Nanobody design against a DUF952 domain-containing protein

The target is a DUF952 domain-containing protein from Parvularcula marina, and the sequence used may be a single domain of it.

Target sequence: MSPFREGYLYRLCCPAQWDGLRKCEHVPYSPDDAHDGFFHMSTPVQVLETAAKHYAMHPKLVAIGCPDSAPGELLKWEPSRGGALFPHVYGDVLTEWFDHLVPLIKQADGYVPVPGAEENI

The binder is a 116-residue nanobody, starting from this sequence: QVQLQESGGGLVQAGGSLRLSCVASGRTLADDVVVWFRQAPGKERKFVAAIFDSLNFYAESVKGRFTISRDNAKNTVHLQMNSLKPEDTAVYYCHSDDDEGGEDYWGKGTQVTVSS

Here is the predicted structure of the unmutated complex.
Amino acid sequence: MSPFREGYLYRLCCPAQWDGLRKCEHVPYSPDDAHDGFFHMSTPVQVLETAAKHYAMHPKLVAIGCPDSAPGELLKWEPSRGGALFPHVYGDVLTEWFDHLVPLIKQADGYVPVPGAEENI
Amino acid sequence: QVQLQESGGGLVQAGGSLRLSCVASGRTLADDVVVWFRQAPGKERKFVAAIFDSLNFYAESVKGRFTISRDNAKNTVHLQMNSLKPEDTAVYYCHSDDDEGGEDYWGKGTQVTVSS
């Protein structure tokens, strides 16, 4: 049973990044976000593939989640490479939006959630 | 050869406390994902708590009562269990997962019995 929630959007970071930013008002843009001009997020069905393709050097990840209503009008659904629509946030991303935490561990060819370990924050 | 050994279980009255320990030999736990599970008689094994780098995760049924911690100098993970209830009665298992995605390891379990 997937711990990822319908109607939620997820952002991947390593545990140390979350530990640091959870006391900040804003979630900082990554260099890729700054280059592209928007904050990248993933849907429940996209997040594990995103982890495997773009975060493979991290032994541990955390997916932080917010309701898809939280960004409001800042949220746009836009094609990425491969043609699928991805959620992009144009503007400031508030740490208070995020109320769900899913720890992920690396396996041979991807990531899986730690069984039973999820957090409402 | 990697071995995990749980200790600290026993019989305690409701409202009491126990502290479980999981000690590893043959492997350092410092970077592992370490999880406590419990299994009541005739039930499936259920998640209790996990230590994940600087983050800790808890099942809702134990949040606020149980605390997971790591002592890297002793290669040990602890589960401090306070305000115990009869529903906490189970065999408690320590599980360690290699953060490189290779191997996982289980202890043999320690019995916790909470009498009303």

The site on the target takes in a helical stretch from P15 to R22, the region from P59 to V62, the segment from L101 to A108, and a loop from V114 to N120. Both chains are numbered sequentially, with no antibody numbering scheme. Nothing here is measured: every structure and binding effect is a computational prediction. Each design makes its swaps in the binder and is compared with the incumbent, the best design up to that point.

Q: What follows from swapping V to T at position 33 in CDR1 and F to M at position 52 in CDR2?

A: The design is a better predicted binder and becomes the incumbent. T33 keeps valine's contact with target I105 but leaves K60. M52 still lies against target P15, K60 and P103, giving up the ring's reach to L61, V62, L104 and V114, while binder L55 now meets target D19. Flexible methionine may fit more comfortably despite touching less, though either swap could be responsible.

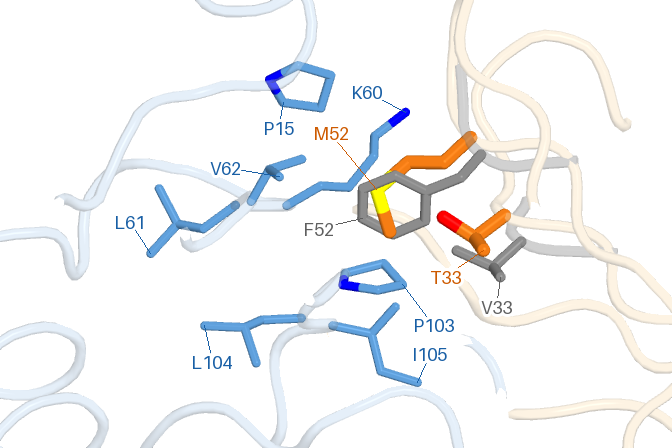
F to M at 52 and V to T at 33 near target P15, K60, P103 and I105, with old side chains gray, new ones orange and target residues blue. In every panel, a dashed line is a polar contact in that particular model; only those that persist from model to model count as bonds in the text.

Q: How does the binder fare with D to N at position 31, T to S at 33 and S to Y at 54?

A: It ranks far lower. In the incumbent, the D31 backbone hydrogen-bonds to target K60, T33 rests on I105, and S54 hydrogen-bonds to D19. The variant cannot be placed reliably on the target, so its contacts offer no explanation.

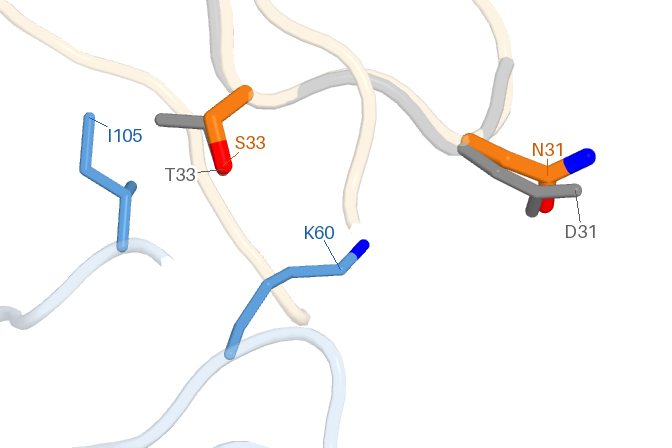
T to S at 33 and D to N at 31, laid onto the earlier design's pose beside target K60 and I105.

Q: What about T to S at position 33 with D to K at 97, in CDR3?

A: Predicted binding is greatly reduced. Serine lacks threonine's methyl group and only grazes target K60 and I105. K97 contacts I105 as aspartate did, but brings a positive charge to a region flanked by target lysines. Either change could hurt.

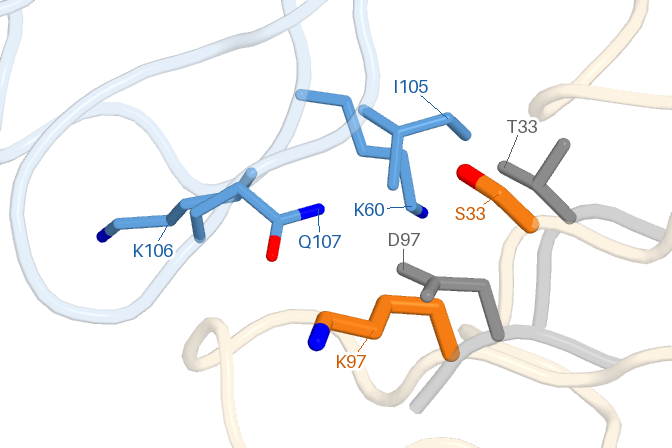
D to K at 97 and T to S at 33, with target K60, I105, K106 and Q107.

Q: What is the effect of D to Y at position 97 and G to L at 102, both in CDR3?

A: Predicted binding is improved, and both swaps enter the incumbent. Y97 sets an aromatic ring against target I105, plausibly a better partner for that hydrocarbon side chain than a carboxylate. Where glycine made no lasting contact, L102 lies along target K106, Q107 and A108. Binder K63, in the framework, also gains a hydrogen bond to the target N120 backbone.

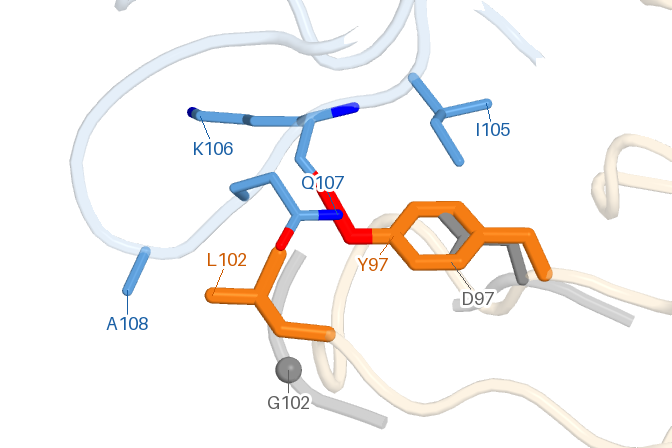
D to Y at 97 and G to L at 102, with target I105, K106, Q107 and A108.

Q: How do Y to S at position 58 and Y to K at 97 compare?

A: This design ranks lower. Either residue at 58 merely brushes target E118 and E119. K97 still reaches I105, but trades a broad ring for a charged chain, which may be the cost. Binder K63 also loses its hydrogen bond to target N120.

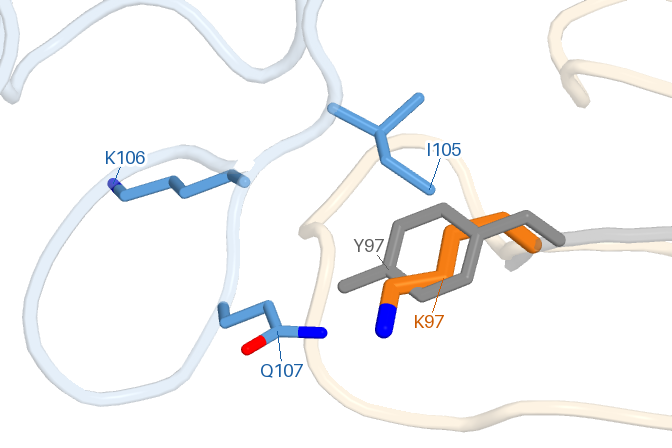
Y to K at 97 beside target I105, K106 and Q107.

Q: What happens with M to F at position 52 and L to G at 102?

A: The result is a poorer predicted binder. F52 recovers its wide contact with the target strands, but binder L55 slips off target P15 and D19. Glycine at 102 gives up the contact with target K106 through A108. The ring's wider reach does not rescue the pair.

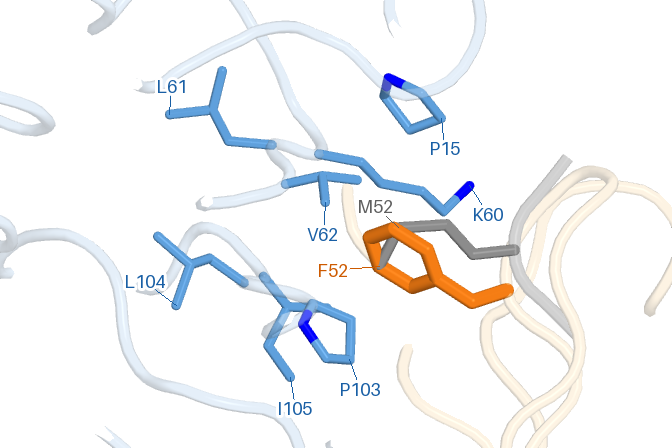
M to F at 52 among target P15, K60, L61, V62, P103 and L104.

Q: Where does a design with T to I at position 33, S to H at 54 and D to F at 99 land?

A: It ranks lower. I33 touches target K60 as well as I105. H54 loses serine's hydrogen bond to target D19 and only skims D19 and R22. F99 stays against target P59 and K60 but cannot form aspartate's salt bridge with K60. The lost polar contacts are possible causes, though no swap is isolated.

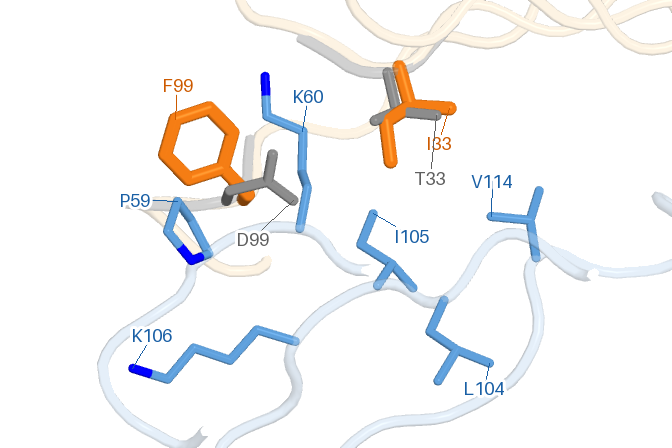
D to F at 99 and T to I at 33, with target P59, K60 and I105.

Q: And M to F at position 52 together with Y to D at 97?

A: This is a far poorer predicted binder. F52 again spreads over the target strands while binder L55 loses target D19, and D97 returns a charge to the contact with I105. The drop exceeds that seen when F52 came with G102, suggesting that Y97 matters more than L102.

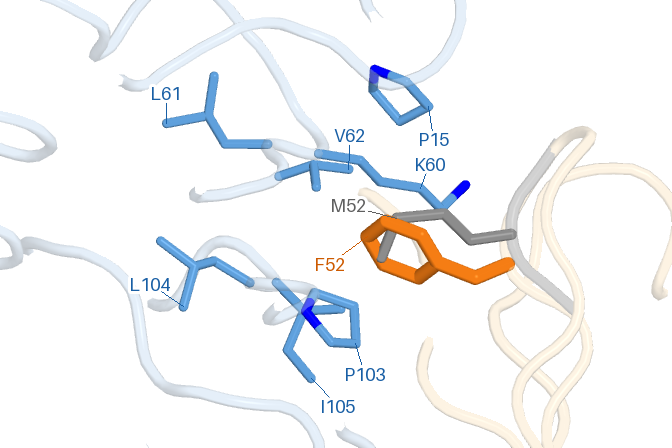
M to F at 52, with target P15, K60, L61, V62, P103, L104 and I105.

Q: What do L to I at position 29 and D to Q at 104 do?

A: Predicted binding is essentially unchanged, and the incumbent stays. Neither residue at 29 engages the target. Q104 just brushes target Q107, where aspartate had no stable contact, so both swaps appear peripheral.

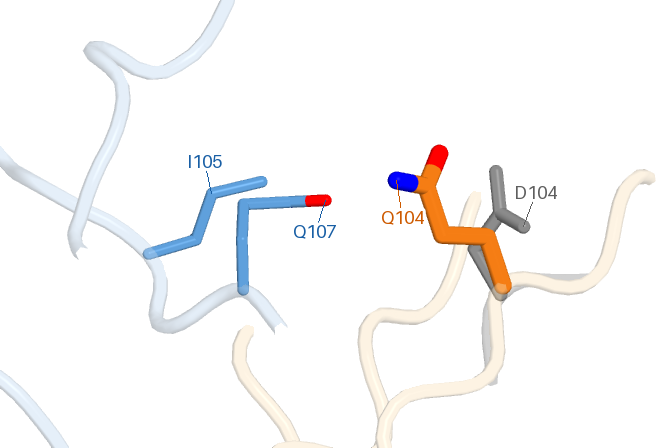
D to Q at 104 near target I105 and Q107.

Q: What comes of A to E at position 30, N to T at 56 and G to Y at 101?

A: The design ranks about level with the incumbent and is not kept. Binder positions 30 and 101 hold no lasting contact before or after, and T56, like asparagine, only grazes target E119. Even a large ring seems to add little when it meets nothing.

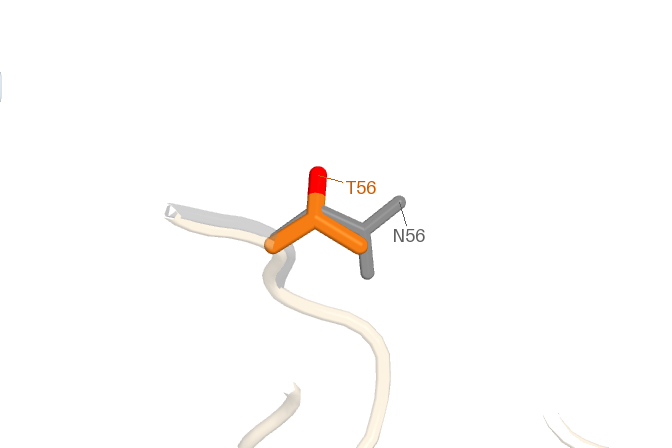
N to T at 56, with no target residue near enough to draw.

Q: How does the binder respond to T to V at position 33, D to V at 53 and F to Y at 57?

A: Predicted binding is sharply reduced, and no trustworthy placement emerges. In the incumbent, D53 forms a salt bridge with target K60, and F57 rests on L101 and P103. Valine at 33 was compatible with the starting complex, so suspicion falls on the lost charge at 53 or the hydroxyl added at 57, beside nonpolar target residues.

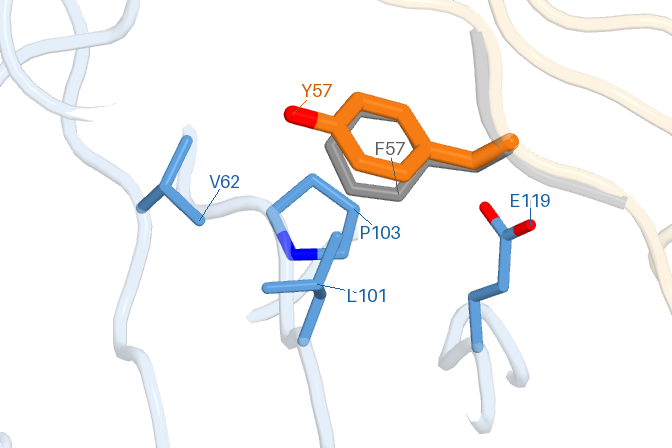
F to Y at 57, laid onto the earlier design's pose near target V62, L101, P103 and E119.

Q: What about V to Q at position 35 and L to A at 102?

A: The design is a poorer predicted binder. Q35 still touches target V114, but offers a polar amide to a nonpolar partner. A102 does not hold the contact with target K106 through A108, probably being too short. Binder Y97 newly meets target P115, without making up the difference.

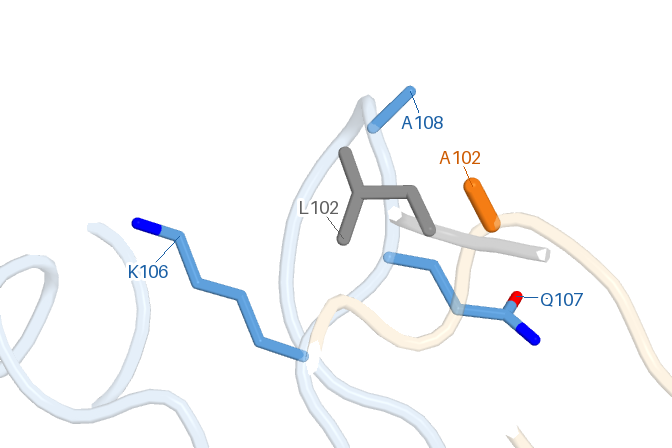
L to A at 102 beside target K106, Q107 and A108.

Q: What results from L to R at position 55 and Y to H at 97?

A: It ranks far lower. Leucine nestled against target P15, W18 and D19. Arginine instead forms salt bridges with D19 and E119, but sits near the like charge of R22, and binder S54 loses its hydrogen bond to D19. H97 keeps target I105 and hydrogen-bonds to the K106 backbone. The new polar contacts apparently cannot replace what leucine and tyrosine supplied.

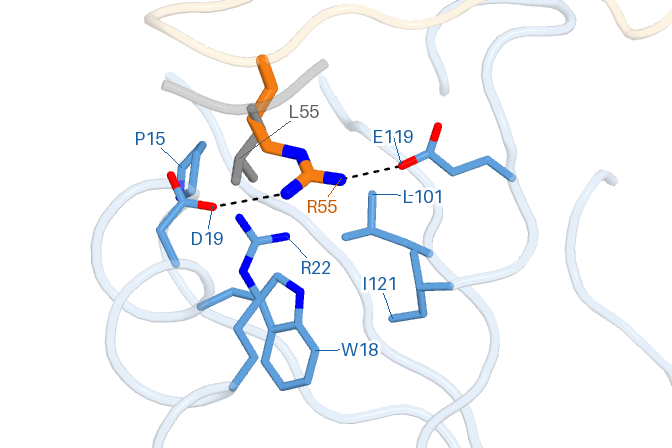
L to R at 55 among target P15, W18, D19, R22 and E119.

Q: How do D to S at position 99 and G to D at 101 fare?

A: Predicted binding holds about steady, so the incumbent remains. S99 keeps target P59 but drops the salt bridge with K60, and position 101 stays out of contact. That salt bridge looks dispensable.

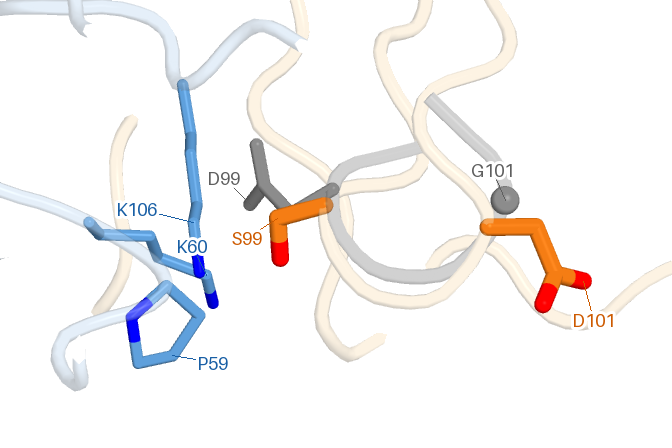
D to S at 99 and G to D at 101, with target P59, K60 and K106.

Q: What if N to T at position 56 accompanies D to S at 99?

A: The ranking hardly moves, and neither swap is kept. T56 still skims target E119, while S99 only brushes P59 and K60. Binder L102 also comes away from target K106 and Q107. With the salt bridge at 99 again lost at little cost, its loss is a weak explanation for the earlier drop with F99.

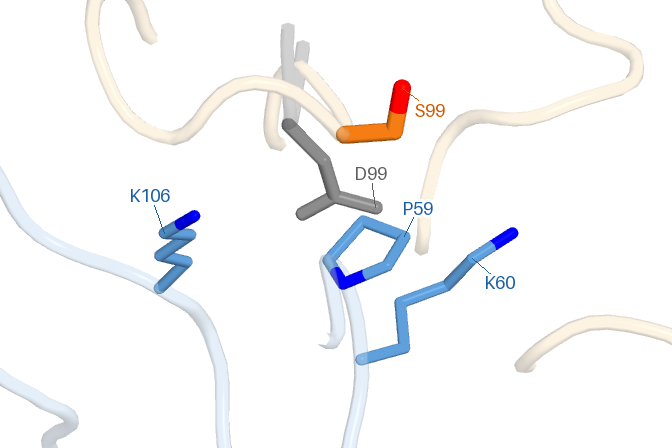
D to S at 99 near target P59, K60 and K106.

Q: What is the outcome of L to W at position 55 and L to Q at 102?

A: The design is a much poorer predicted binder. W55 leaves target P15, lies against W18, D19, R22 and L101, and hydrogen-bonds to D19. Q102 loses the contact with target K106 through A108, and binder K63 loses its bond to N120. Tryptophan, like arginine, may be too large for position 55, although neither is tested alone.

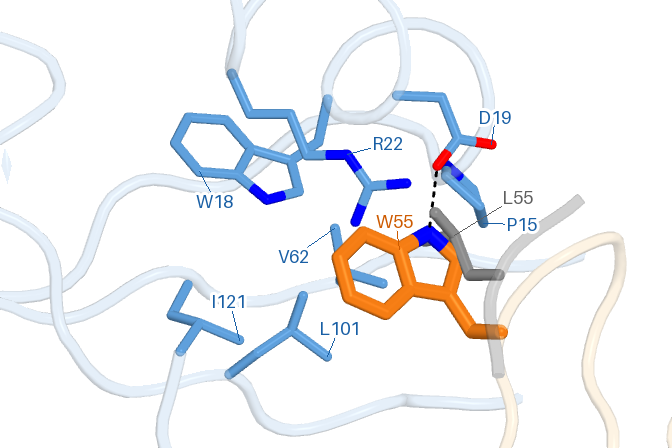
L to W at 55 among target P15, W18, D19, R22 and L101.

Q: What happens with V to M at position 34, N to T at 56 and D to E at 98?

A: This design ranks higher and takes over as incumbent with all three swaps. Their own contacts do not explain it: positions 34 and 98 stay off the target, and 56 still only grazes target E119. Elsewhere, binder F57 and the Y58 backbone engage E119, and Y97 reaches target V114. Since T56 appeared in two level designs, M34 or E98 may be helping indirectly, perhaps by settling the loops.

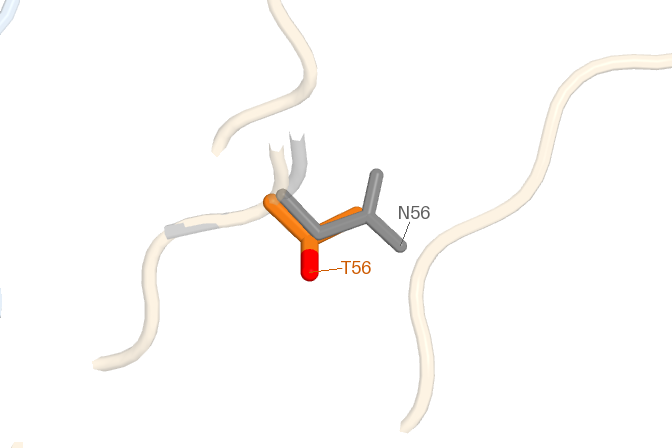
N to T at 56, with no target residue within drawing range.

Q: How about D to G at position 53 and D to N at 99?

A: Predicted binding is greatly reduced. G53 loses target P15 and the salt bridge with K60, while N99 turns its own salt bridge with K60 into a hydrogen bond. Serine was tolerated at 99, so D53 is the likelier loss, although K60 is deprived of both acidic partners at once.

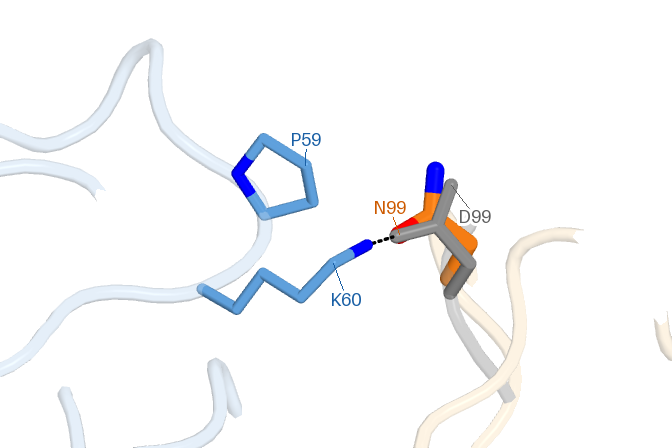
D to N at 99 beside target P59 and K60.

Q: What do Y to R at position 97 and D to S at 99 bring?

A: The design ranks far lower. R97 keeps target I105 and hydrogen-bonds to the K106 backbone, but loses V114, as does binder V35. S99 gives up the salt bridge with target K60. That swap cost little in the previous incumbent, which points to the replacement of tyrosine.

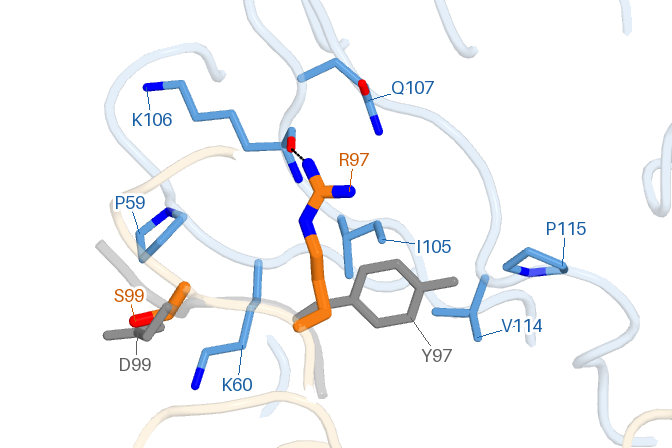
Y to R at 97 and D to S at 99, with target P59, K60, I105, K106 and V114.

The best design overall is the incumbent carrying T33, M34, M52, T56, Y97, E98 and L102. It is a far better predicted binder than the start, and its interface is modelled with confidence.

Final sequence: QVQLQESGGGLVQAGGSLRLSCVASGRTLADDTMVWFRQAPGKERKFVAAIMDSLTFYAESVKGRFTISRDNAKNTVHLQMNSLKPEDTAVYYCHSYEDEGLEDYWGKGTQVTVSS

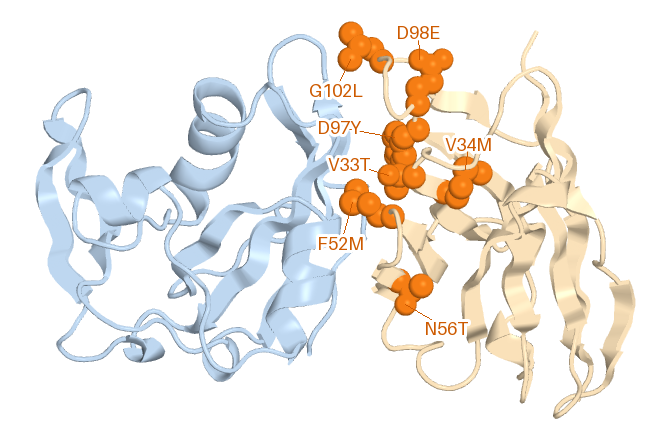
The whole final complex, with the target pale blue, the binder pale orange and side chains that differ from the start as orange spheres.

For this target, the predictions favor well-fitted, largely nonpolar side chains at the main contacts: Y97 on target I105 and V114, M52 against P15, K60 and P103, L55 against P15 and W18, F57 on L101 and P103, and L102 along K106 through A108. Small binder residues fill in, with T33 on target I105 and V35 on V114. Among polar contacts, they favor keeping D53 paired with target K60 and S54 bonded to D19. The binder framework adds F37 and F47 on target P115 through A117, and E60 and K63 at the N120 end of that loop.

They weigh against a charged residue or histidine at binder position 97, bulky replacements at 54 and 55, a small or polar residue at 102, serine at 33 and loss of the acid at 53. Positions 29, 30, 56, 101 and 104 tolerate the swaps tried, as 99 does serine. Because swaps always came in groups, these preferences are inferences, and extra contacts alone do not ensure a better predicted binder.